# Mutating a nanobody against MJ0206

The nanobody in this study covers a patch of strands and loops on MJ0206, an uncharacterized protein from Methanocaldococcus jannaschii. The surface mixes charged groups with small hydrophobic areas.

Target sequence: MEFIIKAKGHKNVSATHKTTLEITKEDYLTPTGHCIIGIDADKSMTDFSEEFKEKLRNAKKIIVEIEVEGIKDTIIGEGHKDLILNHPTDMVIRKSNYICPRTLMINANKSAKDINREIVKKLKEGKELIFKIIV

Starting nanobody: QVQLVESGGGMVQPGGSLRLSCAASGFTFGSYDMSWVRRAPGKGPEWVSTIFKGTDYSSYAESVEGRFTISRDNAKNTLYLQMNSLKPEDTALYYCAKVAKYATDNDFDYWGQGTQVTVSS

Structure prediction before any mutation:
Amino acid sequence: MEFIIKAKGHKNVSATHKTTLEITKEDYLTPTGHCIIGIDADKSMTDFSEEFKEKLRNAKKIIVEIEVEGIKDTIIGEGHKDLILNHPTDMVIRKSNYICPRTLMINANKSAKDINREIVKKLKEGKELIFKIIV
Amino acid sequence: QVQLVESGGGMVQPGGSLRLSCAASGFTFGSYDMSWVRRAPGKGPEWVSTIFKGTDYSSYAESVEGRFTISRDNAKNTLYLQMNSLKPEDTALYYCAKVAKYATDNDFDYWGQGTQVTVSS
Repeated sequence: MEFIIKAKGHKNVSATHKTTLEITKEDYLTPTGHCIIGIDADKSMTDFSEEFKEKLRNAKKIIVEIEVEGIKDTIIGEGHKDLILNHPTDMVIRKSNYICPRTLMINANKSAKDINREIVKKLKEGKELIFKIIV
Repeated sequence: QVQLVESGGGMVQPGGSLRLSCAASGFTFGSYDMSWVRRAPGKGPEWVSTIFKGTDYSSYAESVEGRFTISRDNAKNTLYLQMNSLKPEDTALYYCAKVAKYATDNDFDYWGQGTQVTVSS
């Protein structure tokens, strides 16, 4: 089952945060947003069906594929029964097991600092990001 | 200029209740997660609770879950902590904290001066 979100890069994307990666529906990014790789997302967790949320909560493996201008990177992590999945603007991939309303997945193998730097370069130019969640 | 002013502390017997308030100014209150943090005598800061903007979800430290309730009134720019079934180990200086805009692990960018809660017989 797949869920696709489109977002935009921004000149202030650094993608340097060591433990998280985030996309948001908000339309701005300041230089301190080290975890954010995409703004102006067209969907949020409030757009997940209850079926999709339940699949996320029960998933032993959640795959996120990010793509910018044909360049892809893949992030693999886990669901958890306690995922809330109701934040209206933000979603966060975490290397840790911390759960809050923003948490999409835990124990991820990559954070913002780990994604392909060619993708980050294009995101700094404001290019479109395709963020695909696969369970 | 961000200001956070806590009130409502005091002395109370074990099993008692207190309600703390935090008046916020100098920022768009409803746009941020807000937390309570406490510091017991001789100890470092201990996270107590967080209320998340845009959701009906709040999280609590295990030591206070079921006894404390965080809430907010965005129209009054006020954060609250209802503390029930108080124990001597809840004795601390309680701080209201503004969570940083891009905080991912409870990073706070502003703190109040705190209000003292003392639980003793």

At the start, the binder's CDR3 reaches the target loop around Thr30 and the strand residues Thr20 and Arg94. CDR2 lies over target Ile84, Asn86, His87 and Pro101, and salt bridges engage target Glu26, Arg94 and Arg102.

All structures and binding changes here come from a computer model, not from laboratory measurements. Each variant is built on, and compared with, the best design so far, called the baseline.

1. With Y102N in CDR3, predicted binding is weaker. Binder Tyr102 rests against target Leu29, Thr32, Gly33 and Ile36 and hydrogen-bonds to the Thr30 backbone. The variant cannot be placed reliably, but asparagine is probably too small to cover this loop. Tyrosine stays.

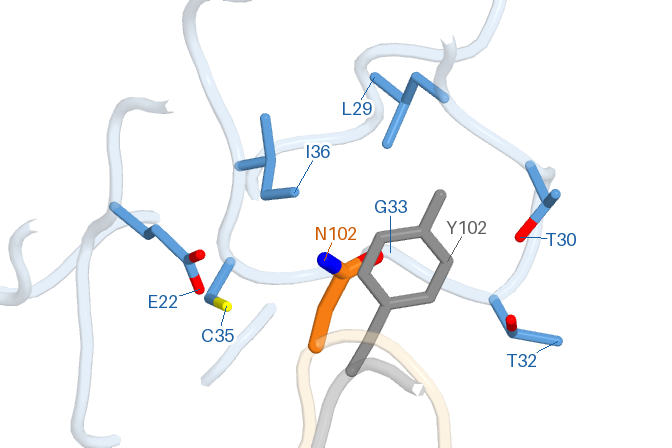
Y102N near target Leu29, Thr30, Thr32 and Ile36, with the old side chain gray, the new one orange and target residues blue. Here and below, any dashes link polar atoms that lie close in one sampled model; a bond that most other predictions lack is treated as absent in the text.

2. D33Q in CDR1 leaves predicted binding about the same. Binder Asp33 forms a salt bridge with target Arg102, whereas neutral glutamine hydrogen-bonds to target Glu26, His87 and Thr89 in a shifted pose. Gains and losses may cancel, and the baseline stands.

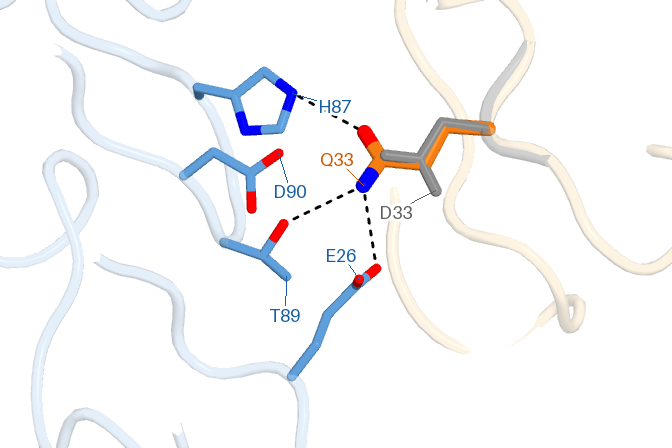
D33Q with target Glu26, His87 and Thr89, the old binder overlaid on the new pose.

3. F52R and Y57S together have a negative predicted effect. In CDR2, Phe52 contacts target Cys100 and Pro101, while Tyr57 contacts target Ile84 and Pro101. The model finds no dependable arrangement for the variant. Lost hydrophobic cover is a plausible cause, though neither mutation can be blamed individually. The pair is dropped.

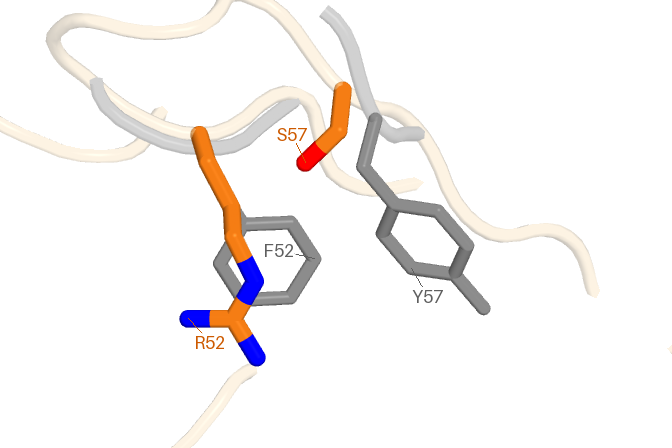
F52R and Y57S, with the old binder overlaid on the new pose and no target residue near enough to draw.

4. F52Y makes little difference to predicted binding. Tyrosine retains the ring that meets target Cys100 and Pro101, which may explain the tolerance, although its own contacts are uncertain. The binder keeps Phe52.

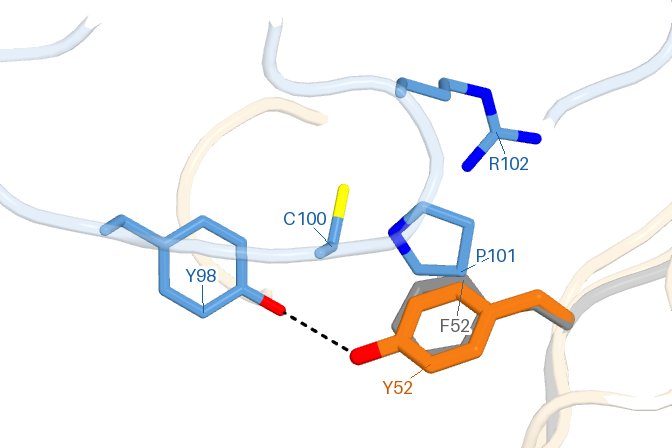
F52Y beside target Tyr98, Cys100, Pro101 and Arg102.

5. The predicted effect of D33Y is roughly neutral. The salt bridge to target Arg102 gives way to ring contact with target His87 and a hydrogen bond to Thr89, and the pose moves. As with glutamine, new contacts seem to compensate for the missing charge. The baseline is unchanged.

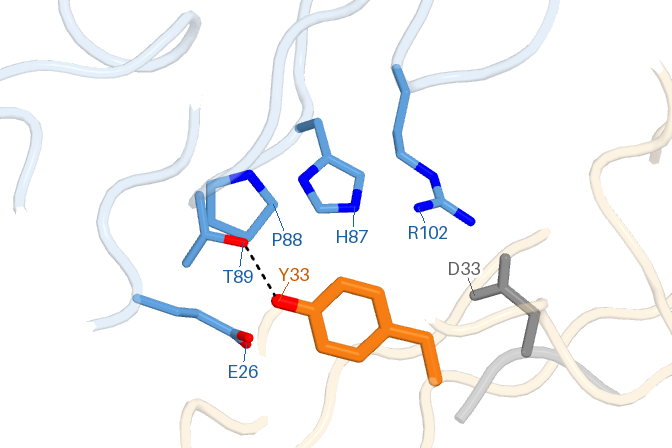
D33Y among target His87, Thr89 and Arg102.

6. Combining T104S and N106S in CDR3 makes predicted binding much stronger. Binder Ser104 keeps the backbone hydrogen bond to target Arg94 but loses threonine's packing against Thr20. Binder residue 106 only grazes target Tyr98, before and after. The wider pose shifts, however: binder Asp33 trades target Arg102 for a hydrogen bond to His87, and framework Trp47 settles against target Ile84 and Pro101. This reseating may underlie the gain, and the pair becomes the baseline.

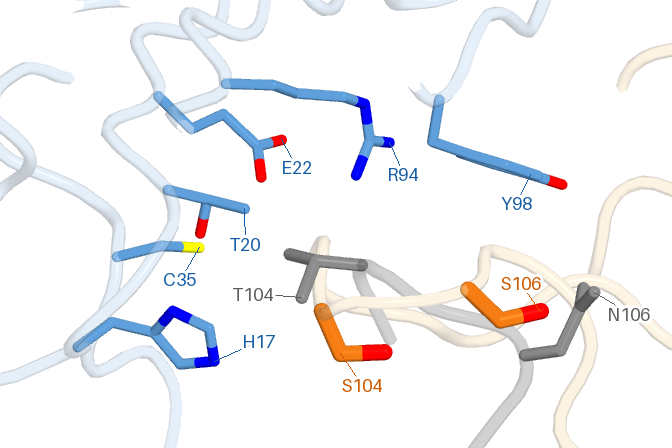
T104S and N106S with target Thr20, Arg94 and Tyr98.

7. The reversion S104T leaves predicted binding essentially level. Either residue makes the backbone hydrogen bond to target Arg94, which does not require a particular side chain. This variant differs from the start only by N106S, so that mutation appears to carry the preceding gain despite its marginal contact. The baseline retains Ser104.

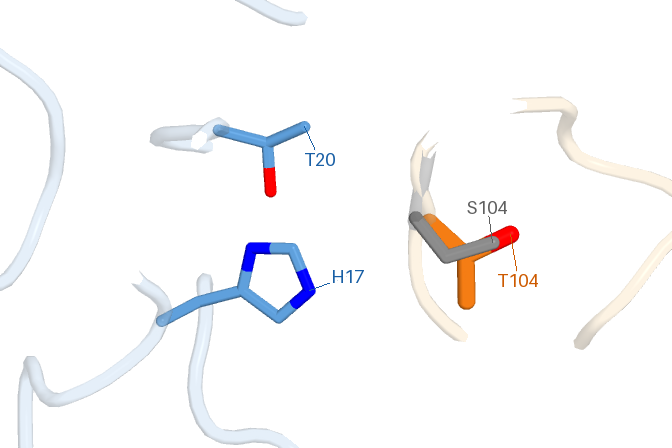
S104T next to target His17 and Thr20.

8. F108Y makes the nanobody more likely to bind, by the model. Both rings merely brush target Tyr98, while neighbouring binder Asp107 gains packing against target Arg102. The added hydroxyl may act indirectly, by adjusting how CDR3 sits. F108Y is carried forward.

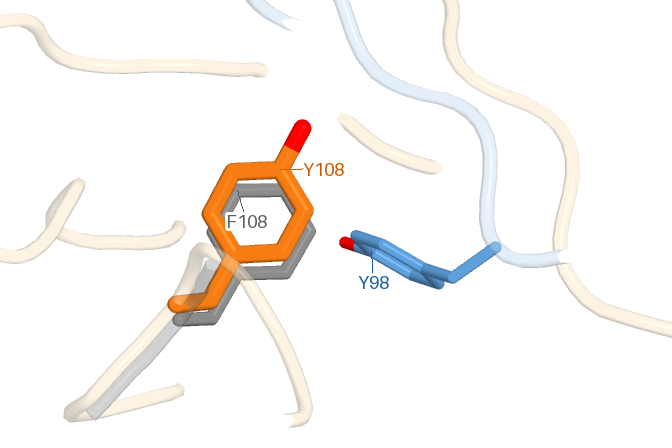
F108Y alongside target Tyr98.

9. With A100D and K101S, predicted binding is far weaker. Binder Ala100 and Lys101 both make backbone hydrogen bonds to target Arg102, and the lysine also lies against and hydrogen-bonds to target Tyr28. No trustworthy pose emerges for the variant. Serine's short reach or an added negative charge near target Glu26 could be responsible. Neither mutation is kept.

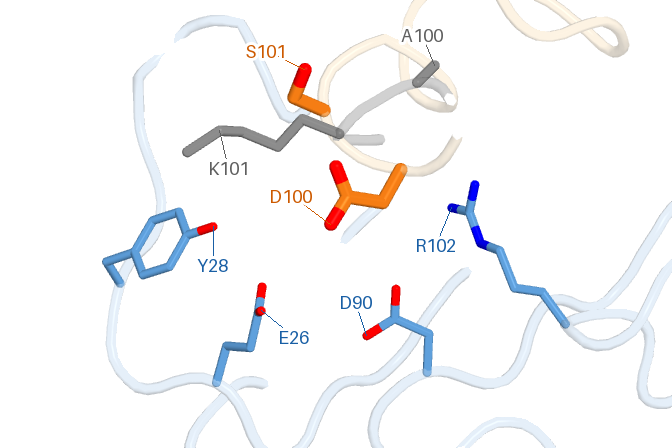
A100D and K101S near target Glu26, Tyr28 and Arg102.

10. S59Y in CDR2 has a negative predicted effect. Binder Ser59 hydrogen-bonds to target Asn86, whereas tyrosine spreads over target Ile84, Asn86 and Pro101. Elsewhere, binder Asp33 loses its bond to target His87, and packing is lost between binder Phe52 and target Pro101 and between binder Lys101 and target Tyr28. The bulky ring seems to gain contact at the expense of other positions, so serine remains.

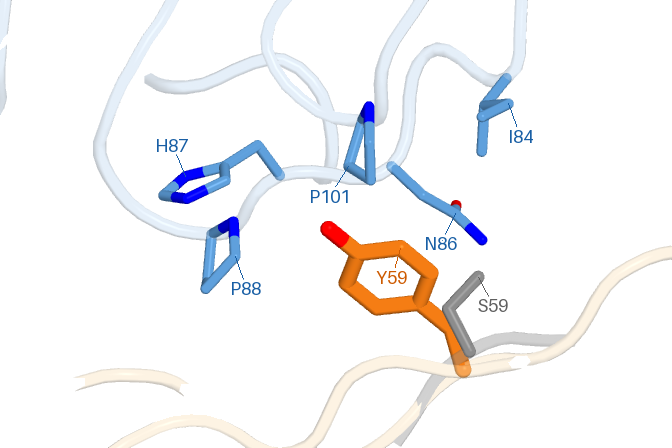
S59Y with target Ile84, Asn86 and Pro101.

11. Predicted binding is slightly stronger with Y57S alone. In the baseline pose, binder Tyr57 leans on target Pro88, which serine hardly reaches. The contacts do not explain the gain. The result casts suspicion on F52R in variant 3, although the baseline there was different. Y57S joins the baseline.

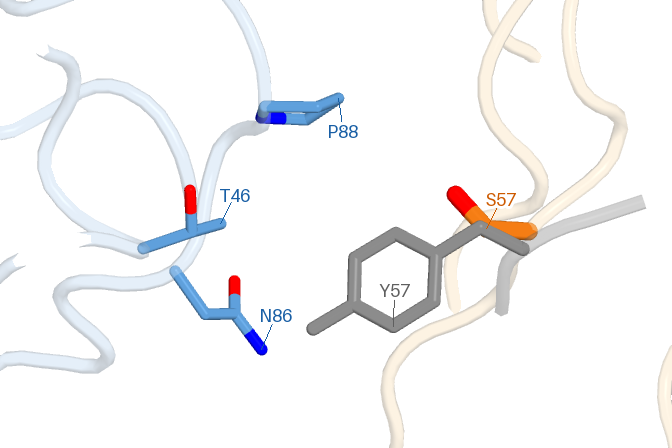
Y57S near target Thr46, Asn86 and Pro88.

12. A100E plus Y102G leaves the nanobody less likely to bind, by the model. Binder Glu100 preserves the backbone bond to target Arg102, but binder Gly102 only skims the loop that tyrosine covered. The pose shifts, and binder Lys101 and Ala103 lose their hydrogen bonds. Removing the ring is a likely cause, consistent with variant 1, though glutamate may contribute. The baseline holds.

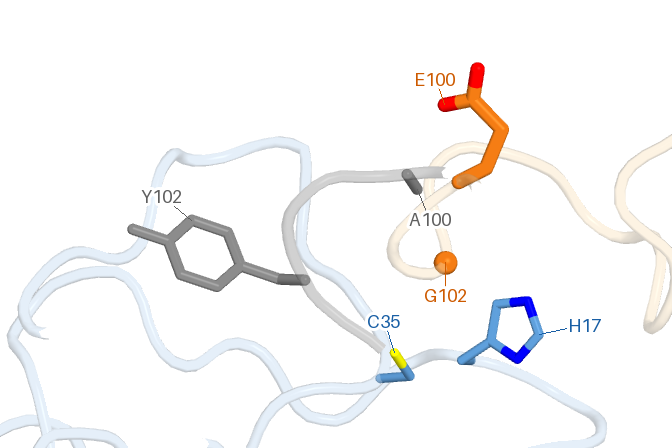
A100E and Y102G with target His17 and Cys35, the old binder overlaid on the new pose.

13. For Y102S with S104Y, the predicted effect is strongly negative. Binder Ser102 still hydrogen-bonds to target Thr30 but lacks the ring's packing. The backbone bond from binder position 104 moves from target Arg94 to His17, and binder Ala100 and Lys101 lose their hydrogen bonds. Removing bulk at one site while adding it at another probably unsettles CDR3, and both mutations are discarded.

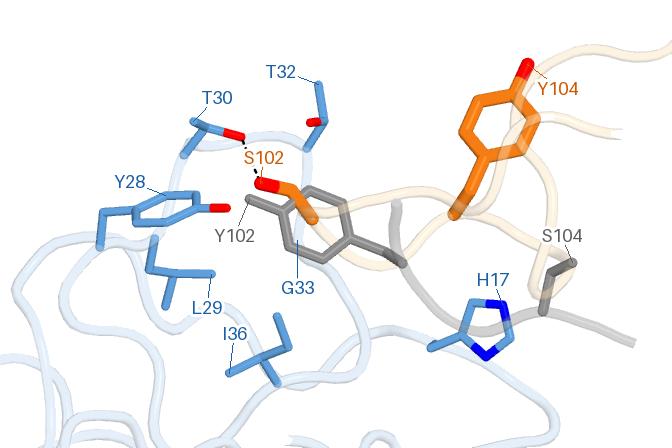
Y102S and S104Y among target His17, Leu29, Thr30 and Ile36.

14. K101W makes predicted binding much weaker. The backbone bond to target Arg102 survives, but the hydrogen bond to target Tyr28 disappears, as does the packing of binder Asp107 against target Tyr98. A flexible side chain with a charged tip apparently suits this spot better than a rigid indole. Lysine is retained.

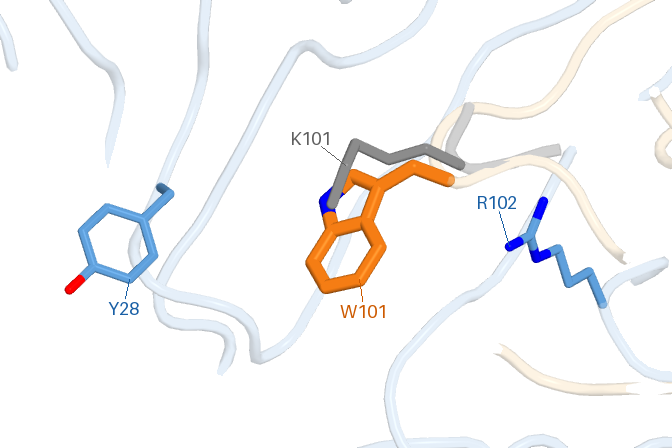
K101W beside target Tyr28 and Arg102.

15. The variant with D33N and A103N is far less likely to bind, by the model. In the baseline, binder Asp33 hydrogen-bonds to target His87, while binder Ala103 nestles against target Thr20 and Val92 and makes a backbone bond to Glu22. The new residues cannot be located with confidence. Since position 33 tolerated changes in the starting design, crowding at 103 is the likelier cause, but it is not tested alone. The pair is set aside.

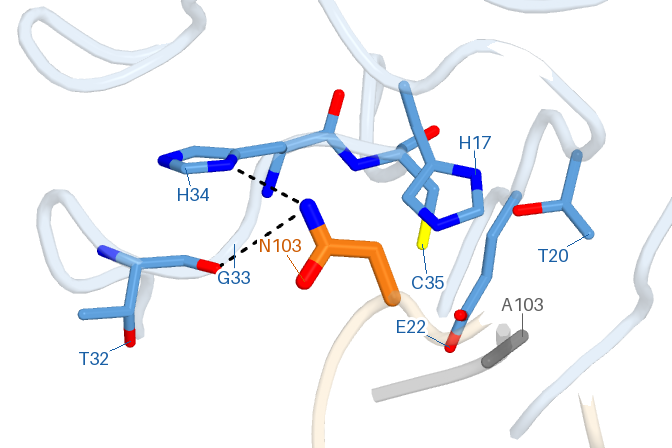
A103N with target His17, Thr20 and Glu22.

16. D33H together with K53Y has a large negative predicted effect. Binder His33 loses aspartate's hydrogen bond and only faintly contacts target His87 and Thr89. At binder position 53, a salt bridge to target Glu26 becomes a hydrogen bond. Binder Asp107 also loses its salt bridge to target Arg94. Reduced charge pairing may explain the decline, and the baseline stays.

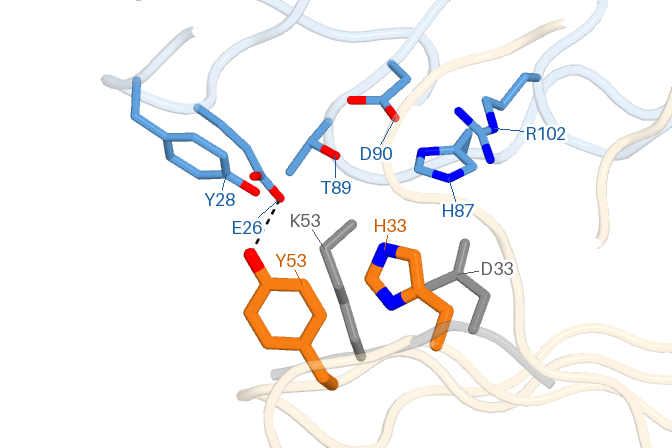
D33H and K53Y near target Glu26, His87 and Thr89.

The best design overall is variant 11, carrying Y57S, T104S, N106S and F108Y. Its predicted binding is much stronger than that of the start, and its interface is modelled with moderate confidence.

Final nanobody: QVQLVESGGGMVQPGGSLRLSCAASGFTFGSYDMSWVRRAPGKGPEWVSTIFKGTDSSSYAESVEGRFTISRDNAKNTLYLQMNSLKPEDTALYYCAKVAKYASDSDYDYWGQGTQVTVSS

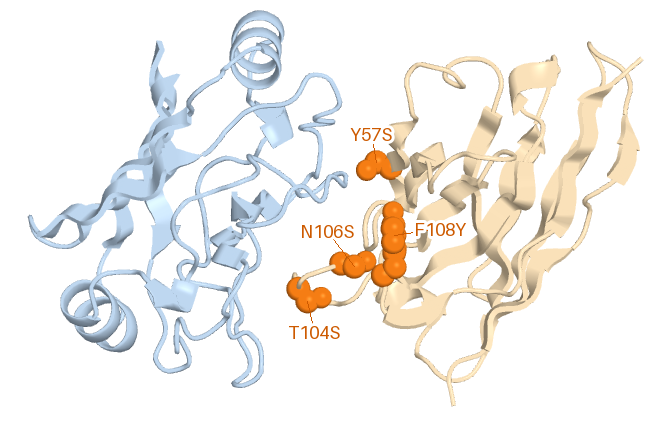
The final complex, with the target pale blue, the binder pale orange and side chains that differ from the start as orange spheres.

For this target, the predictions favor an interface carried by CDR3. Binder position 102 is best served by tyrosine, covering the target loop from Leu29 to Ile36, and position 101 by lysine, reaching target Tyr28. A small residue at 103 probably suits target Thr20 and Val92. Binder Asp107 pairs with target Arg94 and Arg102, though it is never mutated here. Backbone hydrogen bonds from binder residues 100, 101, 103 and 104 help hold the loop, with serine or threonine equally acceptable at 104.

Around this core, the predictions favor keeping binder Lys53 opposite target Glu26, a small polar Ser59 by target Asn86, and aromatic rings at binder positions 47 and 52 over target Pro101. At the binder's margins they favor Ser106, Tyr108 and, slightly, Ser57, although these scarcely contact the target. They argue against shrinking binder Tyr102 or placing bulky rings at 59 or 101 and, on the evidence of paired mutations only, against acids at 100 or larger residues at 103 and 104.